User: The target is a type II toxin-antitoxin system HicA family toxin from Spirochaetes bacterium GWB1_66_5: MSPISRDAIESSLRKKGFRQDDRDHRFYYFFYQNRRSSIRTKISTGTHYKDYSDKLLKSMKTQLHMPSTKDLKDFLICTKSEEEYINILQNDGIIT

The starting design is an 89-residue minibinder: QLLYVDASKLSKKNWNEIFQLLDSSEYGDEYHSQLVAAYEAGDYTTADRIINMVAAAWAANPEAQQNLRVLIAILRDEDDDDDDDDANQ

Predicted structure:
């Protein structure tokens, strides 16, 4: 089990269609077809919270509607694409 | 009261995980500074009380149930490698 750094998480989210919220910079929202969706995750901002353990990723996985922590890790490490994420969300009826 | 916690037995790693969980969650972030202050004061009675208030807030909100499960895993110092309780987890 390997933690993932907060910086890597934020960088990957930005590459995969997420944008940091202007009103509350702790939140990242998924944008789909140039519209902000209701899908979001809140990222810790304290200087001591540099890494996300699997326990913390389990909470994030649920926020992002991923079927497993492994699927979330594959997405964050870039082996799972934004298009694959969109397919998951569509198949589960979360976006149209 | 909701959870049986012995905050004095938690490791530094466990405390950091709890703090990070609270800081990165809805409803829990309102308690983050209070819990840090109790920990820094060594006031584990207050810390136990705050953890239970957070747990109750999460238990009352269906969208926060995973946060509650994560909190419980941290408090029990459980290993996440055997996580089969979600359908996929």
């Amino acid at each position: 089990m390997s933690p993932i750094s907060r910086d890597a998480i934020e960088s990957s989210l930005r590459k995969k269609g997420f944008r940091q919220d202007d009103r509350d910079h702790r939140f990242y929202y998924f944008f789909y077809q140039n519209r902000r969706s209701s899908i979001r995750t809140k990222i810790s901002t304290g200087t001591h919270y540099k890494d996300y353990s699997d326990k913390l990723l389990k909470s994030m996985k649920t926020q992002l509607h991923m079927p497993s922590t492994k699927d979330l890790k594959d997405f964050l490490i870039c082996t799972k694409s934004e298009e694959e994420y969109i397919n998951i969300l569509q198949n589960d009826g979360i976006i149209t | 009261q909701l959870l049986y916690v012995d905050a004095s037995k938690l490791s530094k790693k466990n405390w950091n995980e709890i703090f990070q969980l609270l800081d990165s969650s809805e409803y829990g972030d309102e308690y983050h500074s209070q819990l840090v202050a109790a920990y820094e004061a060594g006031d584990y009675t207050t810390a136990d009380r705050i953890i239970n208030m957070v747990a109750a807030a999460w238990a009352a909100n269906p969208e926060a149930q995973q946060n509650l499960r994560v909190l419980i895993a941290i408090l029990r110092d459980e290993d996440d490698d055997d996580d089969d309780d979600d359908a996929n987890q």

Where does it sit?

Expert: It lies against a target helix carrying K55, L56, K58 and S59, a loop with S44 and Y49, and the basic R26, R40 and K42. All structures and binding effects here are computed by a prediction model, not measured. Each variant makes swaps in the binder's parent sequence, the best so far.

User: Binder N16, in helix 1, grazes target Y49, and loop residue E78 hydrogen-bonds through its backbone to target K55. Does N16H with E78G raise, lower or preserve predicted binding?

Expert: Preserves it. H16 rests on target H48 and Y49 and bonds to H48's backbone, but G78 loses the K55 bond and two polar contacts vanish elsewhere. Gains and losses may cancel.

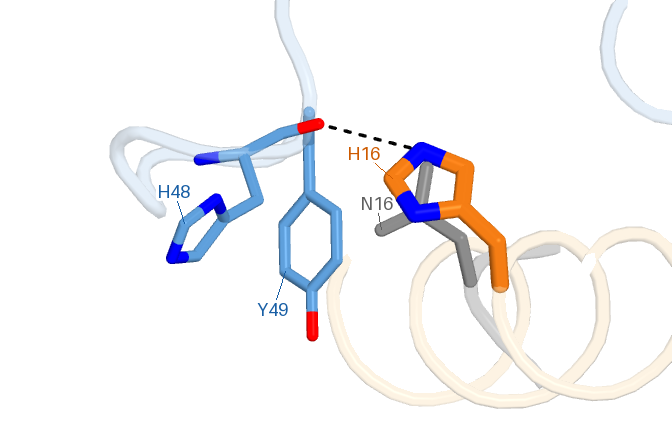
N16H beside target H48 and Y49, with the old side chain gray, the new one orange and target residues blue. Here and below, any dashes link polar atoms that lie close in one sampled model; only those that persist from model to model count as bonds in the text.

User: In the binder's loops, E26 touches target F27 and salt-bridges R40, while D80 skims target D54 and K55. I'm considering ordering E26D with D80E. Better or worse?

Expert: Neither, it's predicted to be about the same. The pose is too uncertain to interpret.

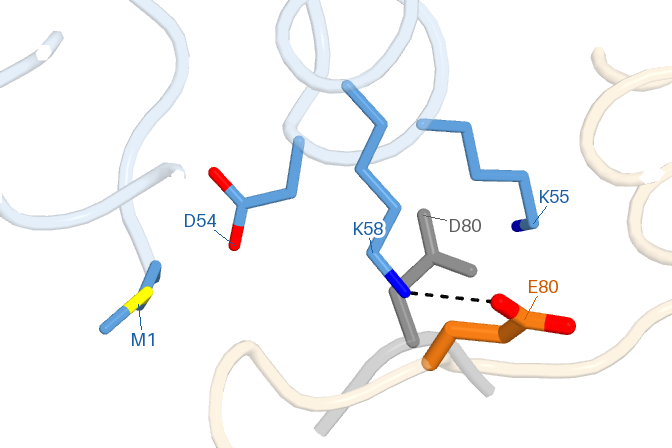
D80E with target D54, K55 and K58.

User: Quick check on N16Y with A73S, where N16 grazes target Y49 and A73, in helix 4, grazes target K55: gain, loss or wash?

Expert: A predicted gain, and this becomes the parent sequence. Y16 lies against target H48, while S73 still only brushes K55. The large aromatic ring is the likelier contributor, though the swaps come together.

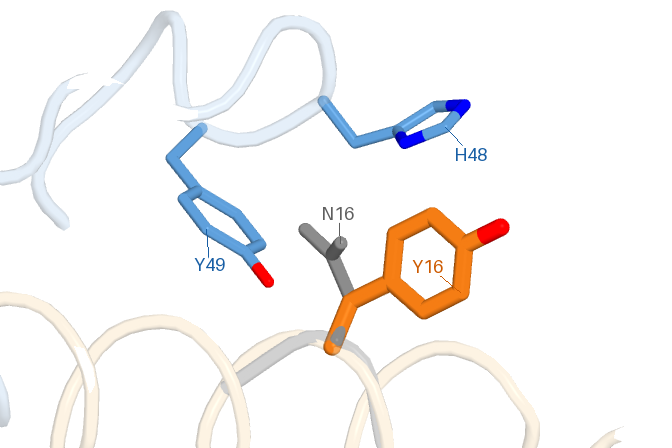
N16Y with target H48 and Y49.

User: Y16 rests on target H48, and binder N52, in helix 3, has no lasting contact. Is Y16N with N52Q predicted to improve on the parent sequence?

Expert: No, a step backward. N16 merely grazes target Y49 and Q52 stays out of contact, which suggests the ring against H48 matters.

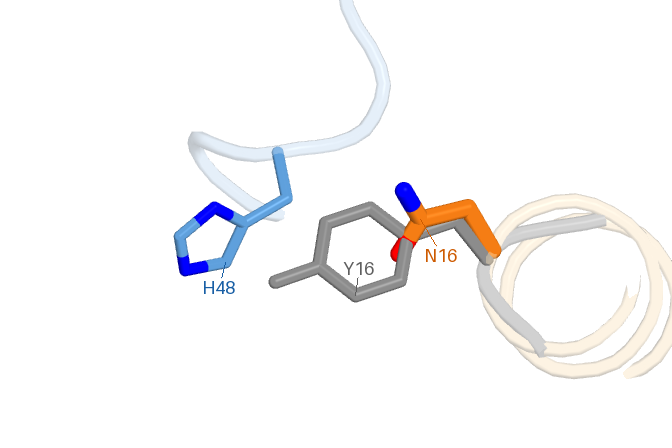
Y16N with target H48.

User: In helix 4, Q66 touches target K58 and T62 and bonds to K58's backbone, while I74 skims target K55. Does predicted binding rise after Q66N with I74W?

Expert: No, it falls sharply, with no reliable pose. The shorter asparagine may not reach, or tryptophan may be too bulky.

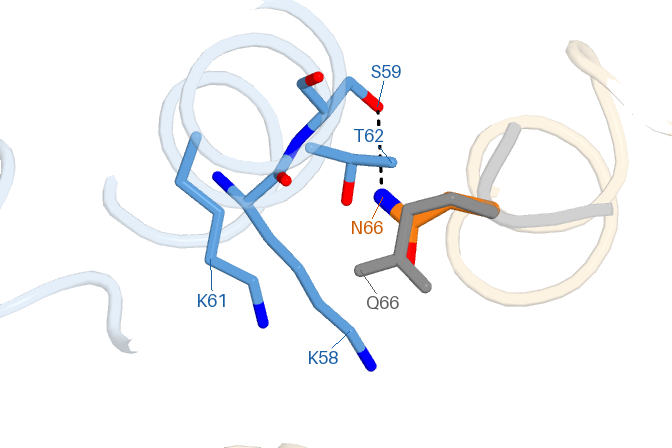
Q66N with target K58, S59, K61 and T62.

User: S24, ending helix 1, touches target S44, and S25's backbone bonds to target K42. What happens with S24L and S25E?

Expert: Predicted binding deteriorates. The model cannot place this variant confidently, so either swap could be responsible.

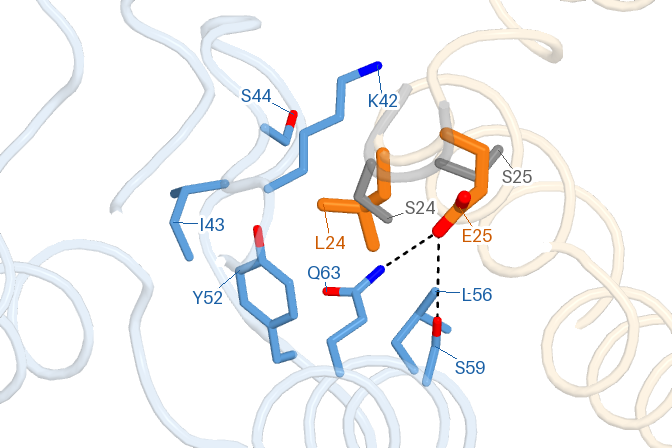
S24L and S25E with target K42, S44, Y52 and L56.

User: In the binder's tail, D83 bonds to target K70's backbone and A87 has no stable partner. Does D83E with A87S raise, lower or preserve binding?

Expert: Preserves it, by prediction. Neither new residue holds a contact, so that bond seems dispensable.

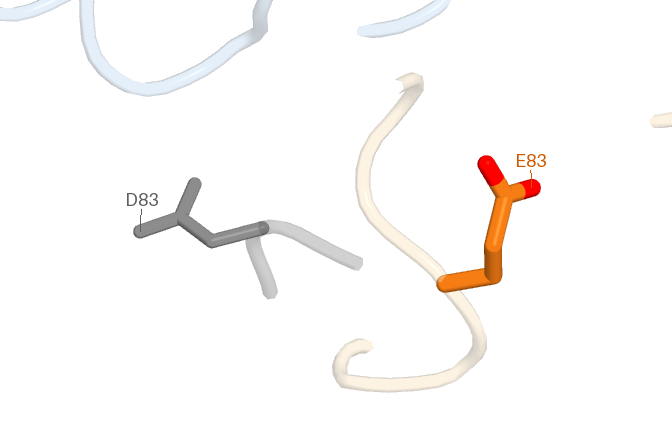
D83E, with the old binder laid onto the new pose and no target residue close enough to draw.

User: D23, in helix 1, sits against target S44 and Y49 and bonds to T45's backbone. I74 skims target K55. Would D23Y with I74Y be a better or worse order?

Expert: Far worse; predicted binding drops and the pose is unreliable. Both large drops involve an aromatic at 74, hinting at crowding, but losing D23's bond could also contribute.

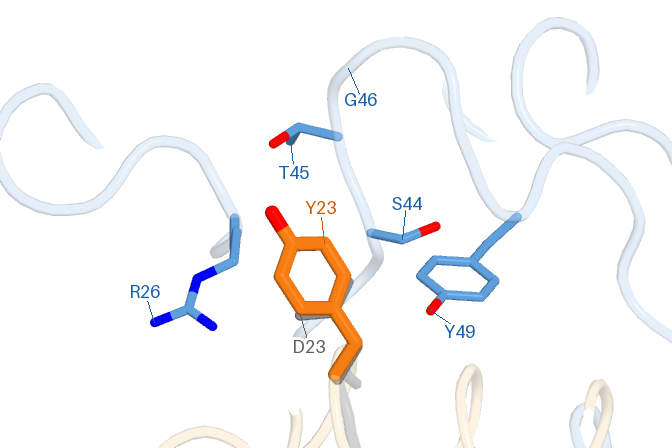
D23Y with target S44, T45, G46 and Y49.

User: Y16 rests on target H48. D80 now touches target D54 and K55, with a salt bridge and a hydrogen bond to K55. Y16F with D80E: gain, loss or wash?

Expert: A predicted wash. F16 keeps the H48 contact, so the hydroxyl looks optional. E80 shifts the salt bridge to target K58, apparently an even trade.

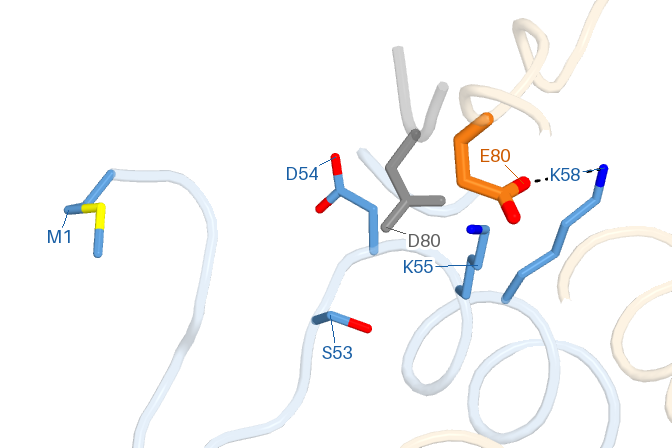
D80E with target D54, K55 and K58.

User: E26 salt-bridges target R40, and D80 target K55. Is E26S with D80R an improvement?

Expert: No, a predicted step backward, without a trustworthy pose. Removing two acids and adding an arginine plausibly suits this basic surface poorly.

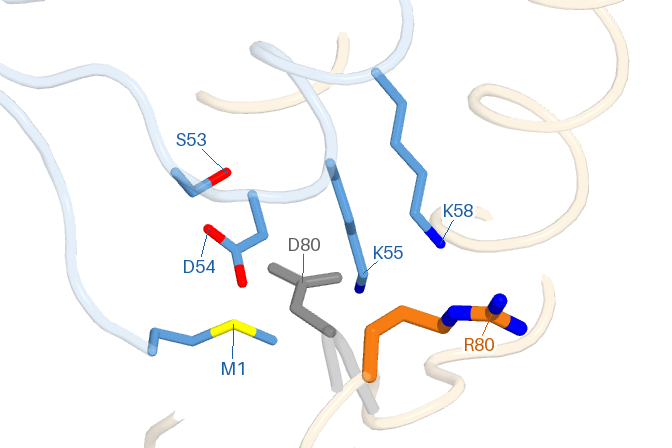
D80R with target D54, K55 and K58.

User: S24 touches target S44, and binder D48, in helix 3, has no steady partner. Does binding rise after S24M with D48N?

Expert: Yes, it is predicted to rise, and this becomes the parent sequence. M24 reaches target Y52, L56 and M60, while binder N48 stays out of contact and polar contacts reshuffle elsewhere. Flexible methionine probably fits this hydrophobic patch. The earlier leucine may have the wrong shape, or may have been undone by S25E.

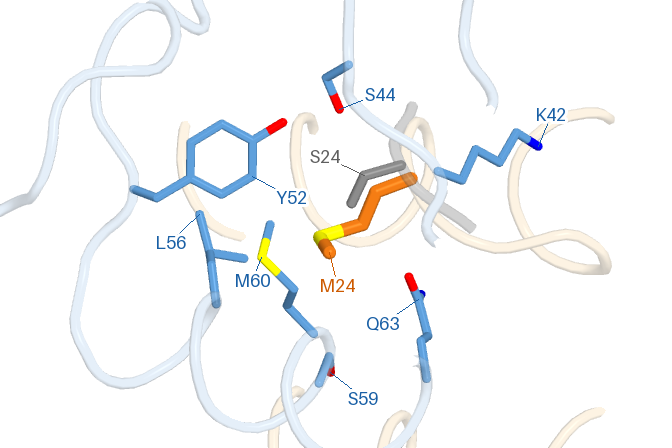
S24M with target S44, Y52, L56 and M60.

User: Y16 rests on target H48. Q20, also in helix 1, touches target Y49 and L56 and bonds to D51's backbone. What happens with Y16F and Q20E?

Expert: Predicted binding deteriorates. F16 touches target H48 and Y49. E20 gains a salt bridge to target R6 and a bond to S44, but loses the D51 bond. Since F16 was tolerated earlier, Q20E is the suspect: glutamate lacks the amide's hydrogen-bond donor.

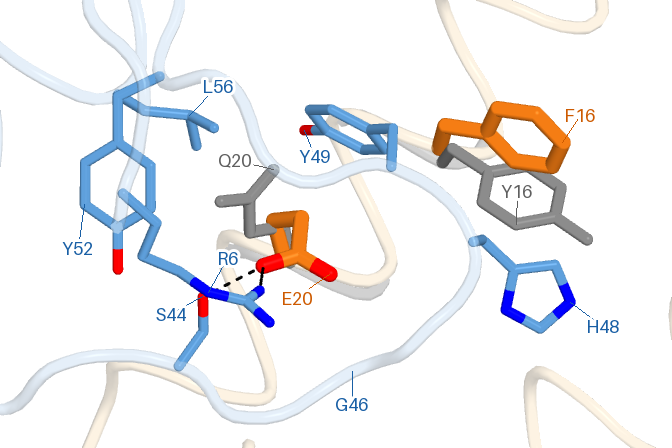
Q20E and Y16F with target R6, S44, H48, Y49 and L56.

User: D29, in helix 2, salt-bridges target R26 and K42. Binder V70, in helix 4, touches target K55 and K58. Does D29A with V70I raise, lower or preserve predicted binding?

Expert: Preserves it. A29 gives up both bridges, while I70 adds target S59. The extra packing may compensate, or the bridges may be worth little.

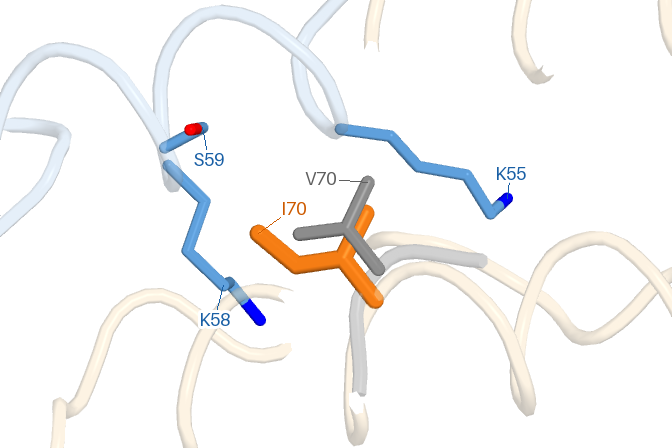
V70I with target K55, K58 and S59.

User: F19, in helix 1, lies against target Y49, and N67, in helix 4, bonds to target S59. Is F19M with N67D better or worse to order?

Expert: Better; predicted binding improves, and this becomes the parent sequence. M19 and D67 keep the same partners, while binder Q20 and D23 regain bonds to target S44 and T45. Helix 1 may seat better, or the added acid may suit the nearby lysines; the contacts don't settle which.

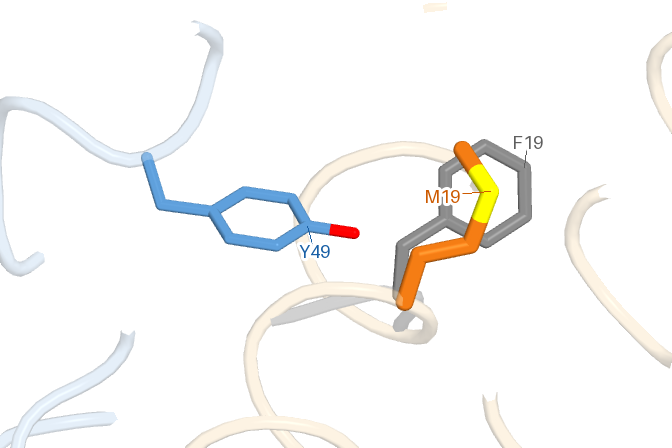
F19M with target Y49.

User: Q66 touches target K58 and hydrogen-bonds to T62. Binder R69, also in helix 4, has no lasting contact. Q66E with R69K: gain, loss or wash?

Expert: A predicted loss. E66 still touches target T62 but loses the bond and the K58 contact, possibly explaining the drop. K69 remains unengaged.

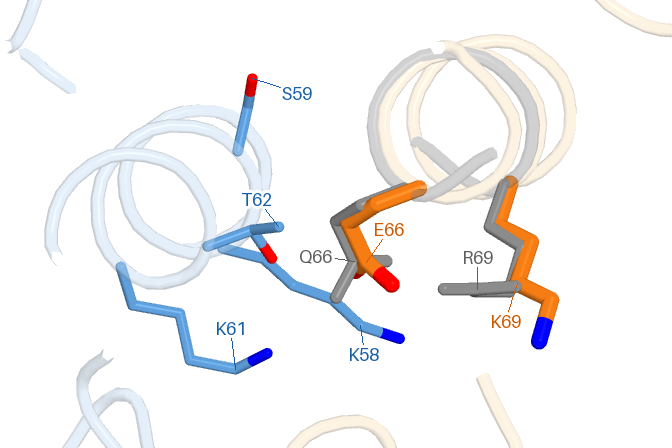
Q66E and R69K near target K58, K61 and T62.

User: From that same Q66, is Q66E an improvement when paired with D82G, where tail residue D82 skims target K58?

Expert: No, they are predicted to be roughly equal. G82 has no stable contact. E66 salt-bridges target K58, perhaps offsetting the lost T62 bond.

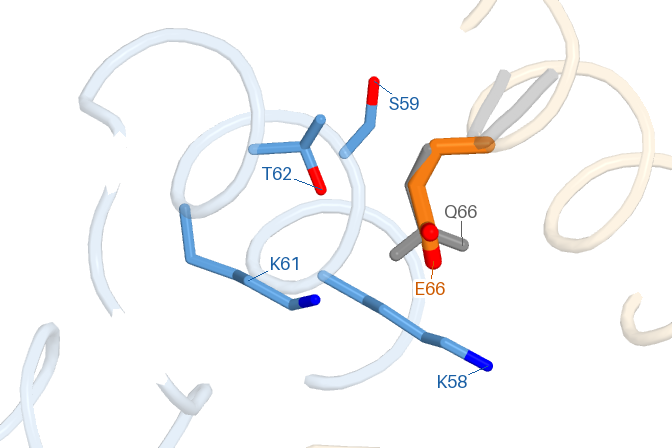
Q66E with target K58, K61 and T62.

User: Binder V54, in helix 3, makes no steady target contact. Does binding rise after V54A with Q66E, again replacing the glutamine bonded to target T62?

Expert: No, it is predicted to fall. E66 bridges to target K61 instead, again without the T62 bond, and A54 stays out of contact. Glutamate's shifting partners suggest no dependable benefit, though V54A might also loosen the binder's fold.

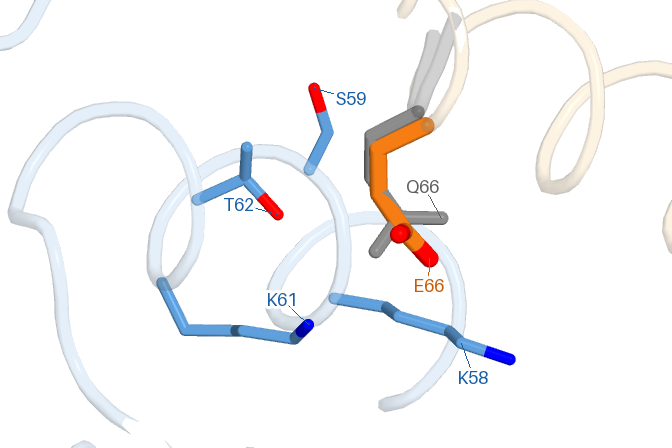
Q66E with target K58, K61 and T62.

User: Q34, in helix 2, has no steady partner, and D82 skims target K58. What happens with Q34S and D82G?

Expert: Binding probably stays level in the prediction. S34 is unengaged and G82 only brushes K58, so both positions look peripheral.

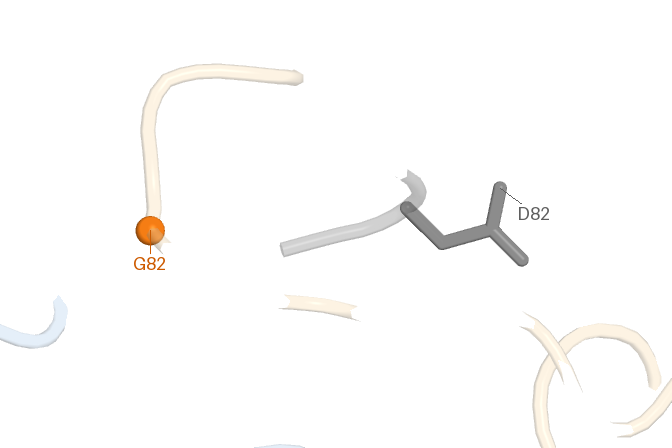
D82G, with the old binder laid onto the new pose and no target residue near enough to show.

User: Y16 rests on target H48, and A87 has no stable contact. Does Y16E with A87L raise, lower or preserve predicted binding?

Expert: Lowers it. E16 only grazes target Y49, and L87 finds no partner. As with asparagine, losing the ring against H48 is the likely cost.

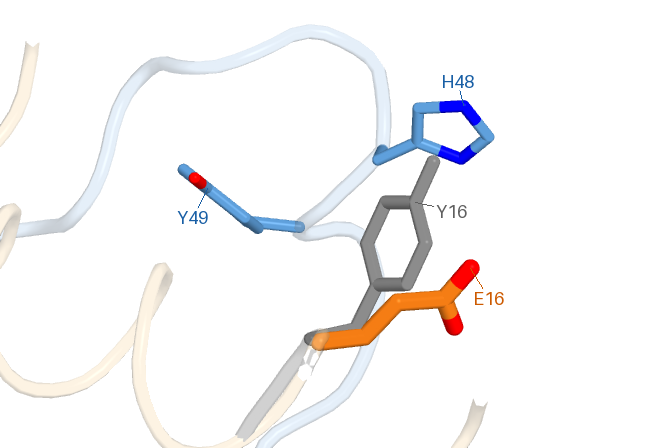
Y16E with target H48 and Y49.

User: Which design comes out best, and what does this target want?

Expert: The best carries N16Y, F19M, S24M, D48N, N67D and A73S. Its predicted binding is far better than the start's, with a confidently modelled interface: QLLYVDASKLSKKNWYEIMQLLDMSEYGDEYHSQLVAAYEAGDYTTANRIINMVAAAWAANPEAQQDLRVLISILRDEDDDDDDDDANQ

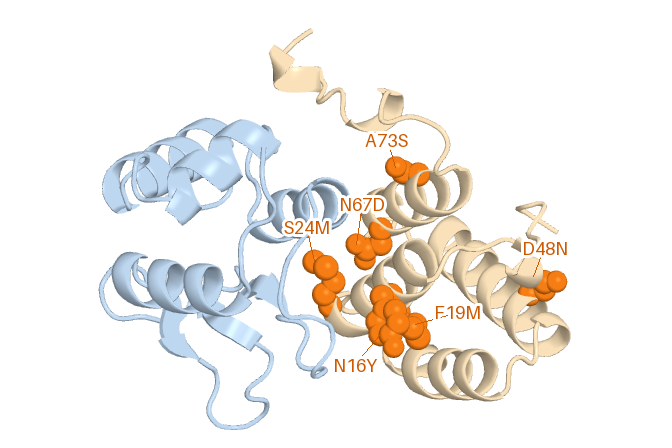
The final complex, with the target pale blue, the binder pale orange and side chains that differ from the start as orange spheres.

The predictions favor an interface carried by binder helices 1 and 4. In helix 1, they favor tyrosine or phenylalanine at 16 against target H48, methionine at 19 against Y49, glutamine at 20 bonding to S44 and D51, aspartate at 23 by T45, and methionine at 24 on Y52, L56 and M60. In helix 4, they favor glutamine at 66 for target T62, aspartate at 67 for S59, and valine or isoleucine at 70 against K55 and K58.

Acids at binder 26 and 80 appear to suit the basic surface, though a new salt bridge is no guarantee of a gain. The predictions argue against asparagine or glutamate at 16, glutamate at 20 or 66, and aromatics at 23 or 74. Because every swap comes paired, these single-position preferences remain inferences.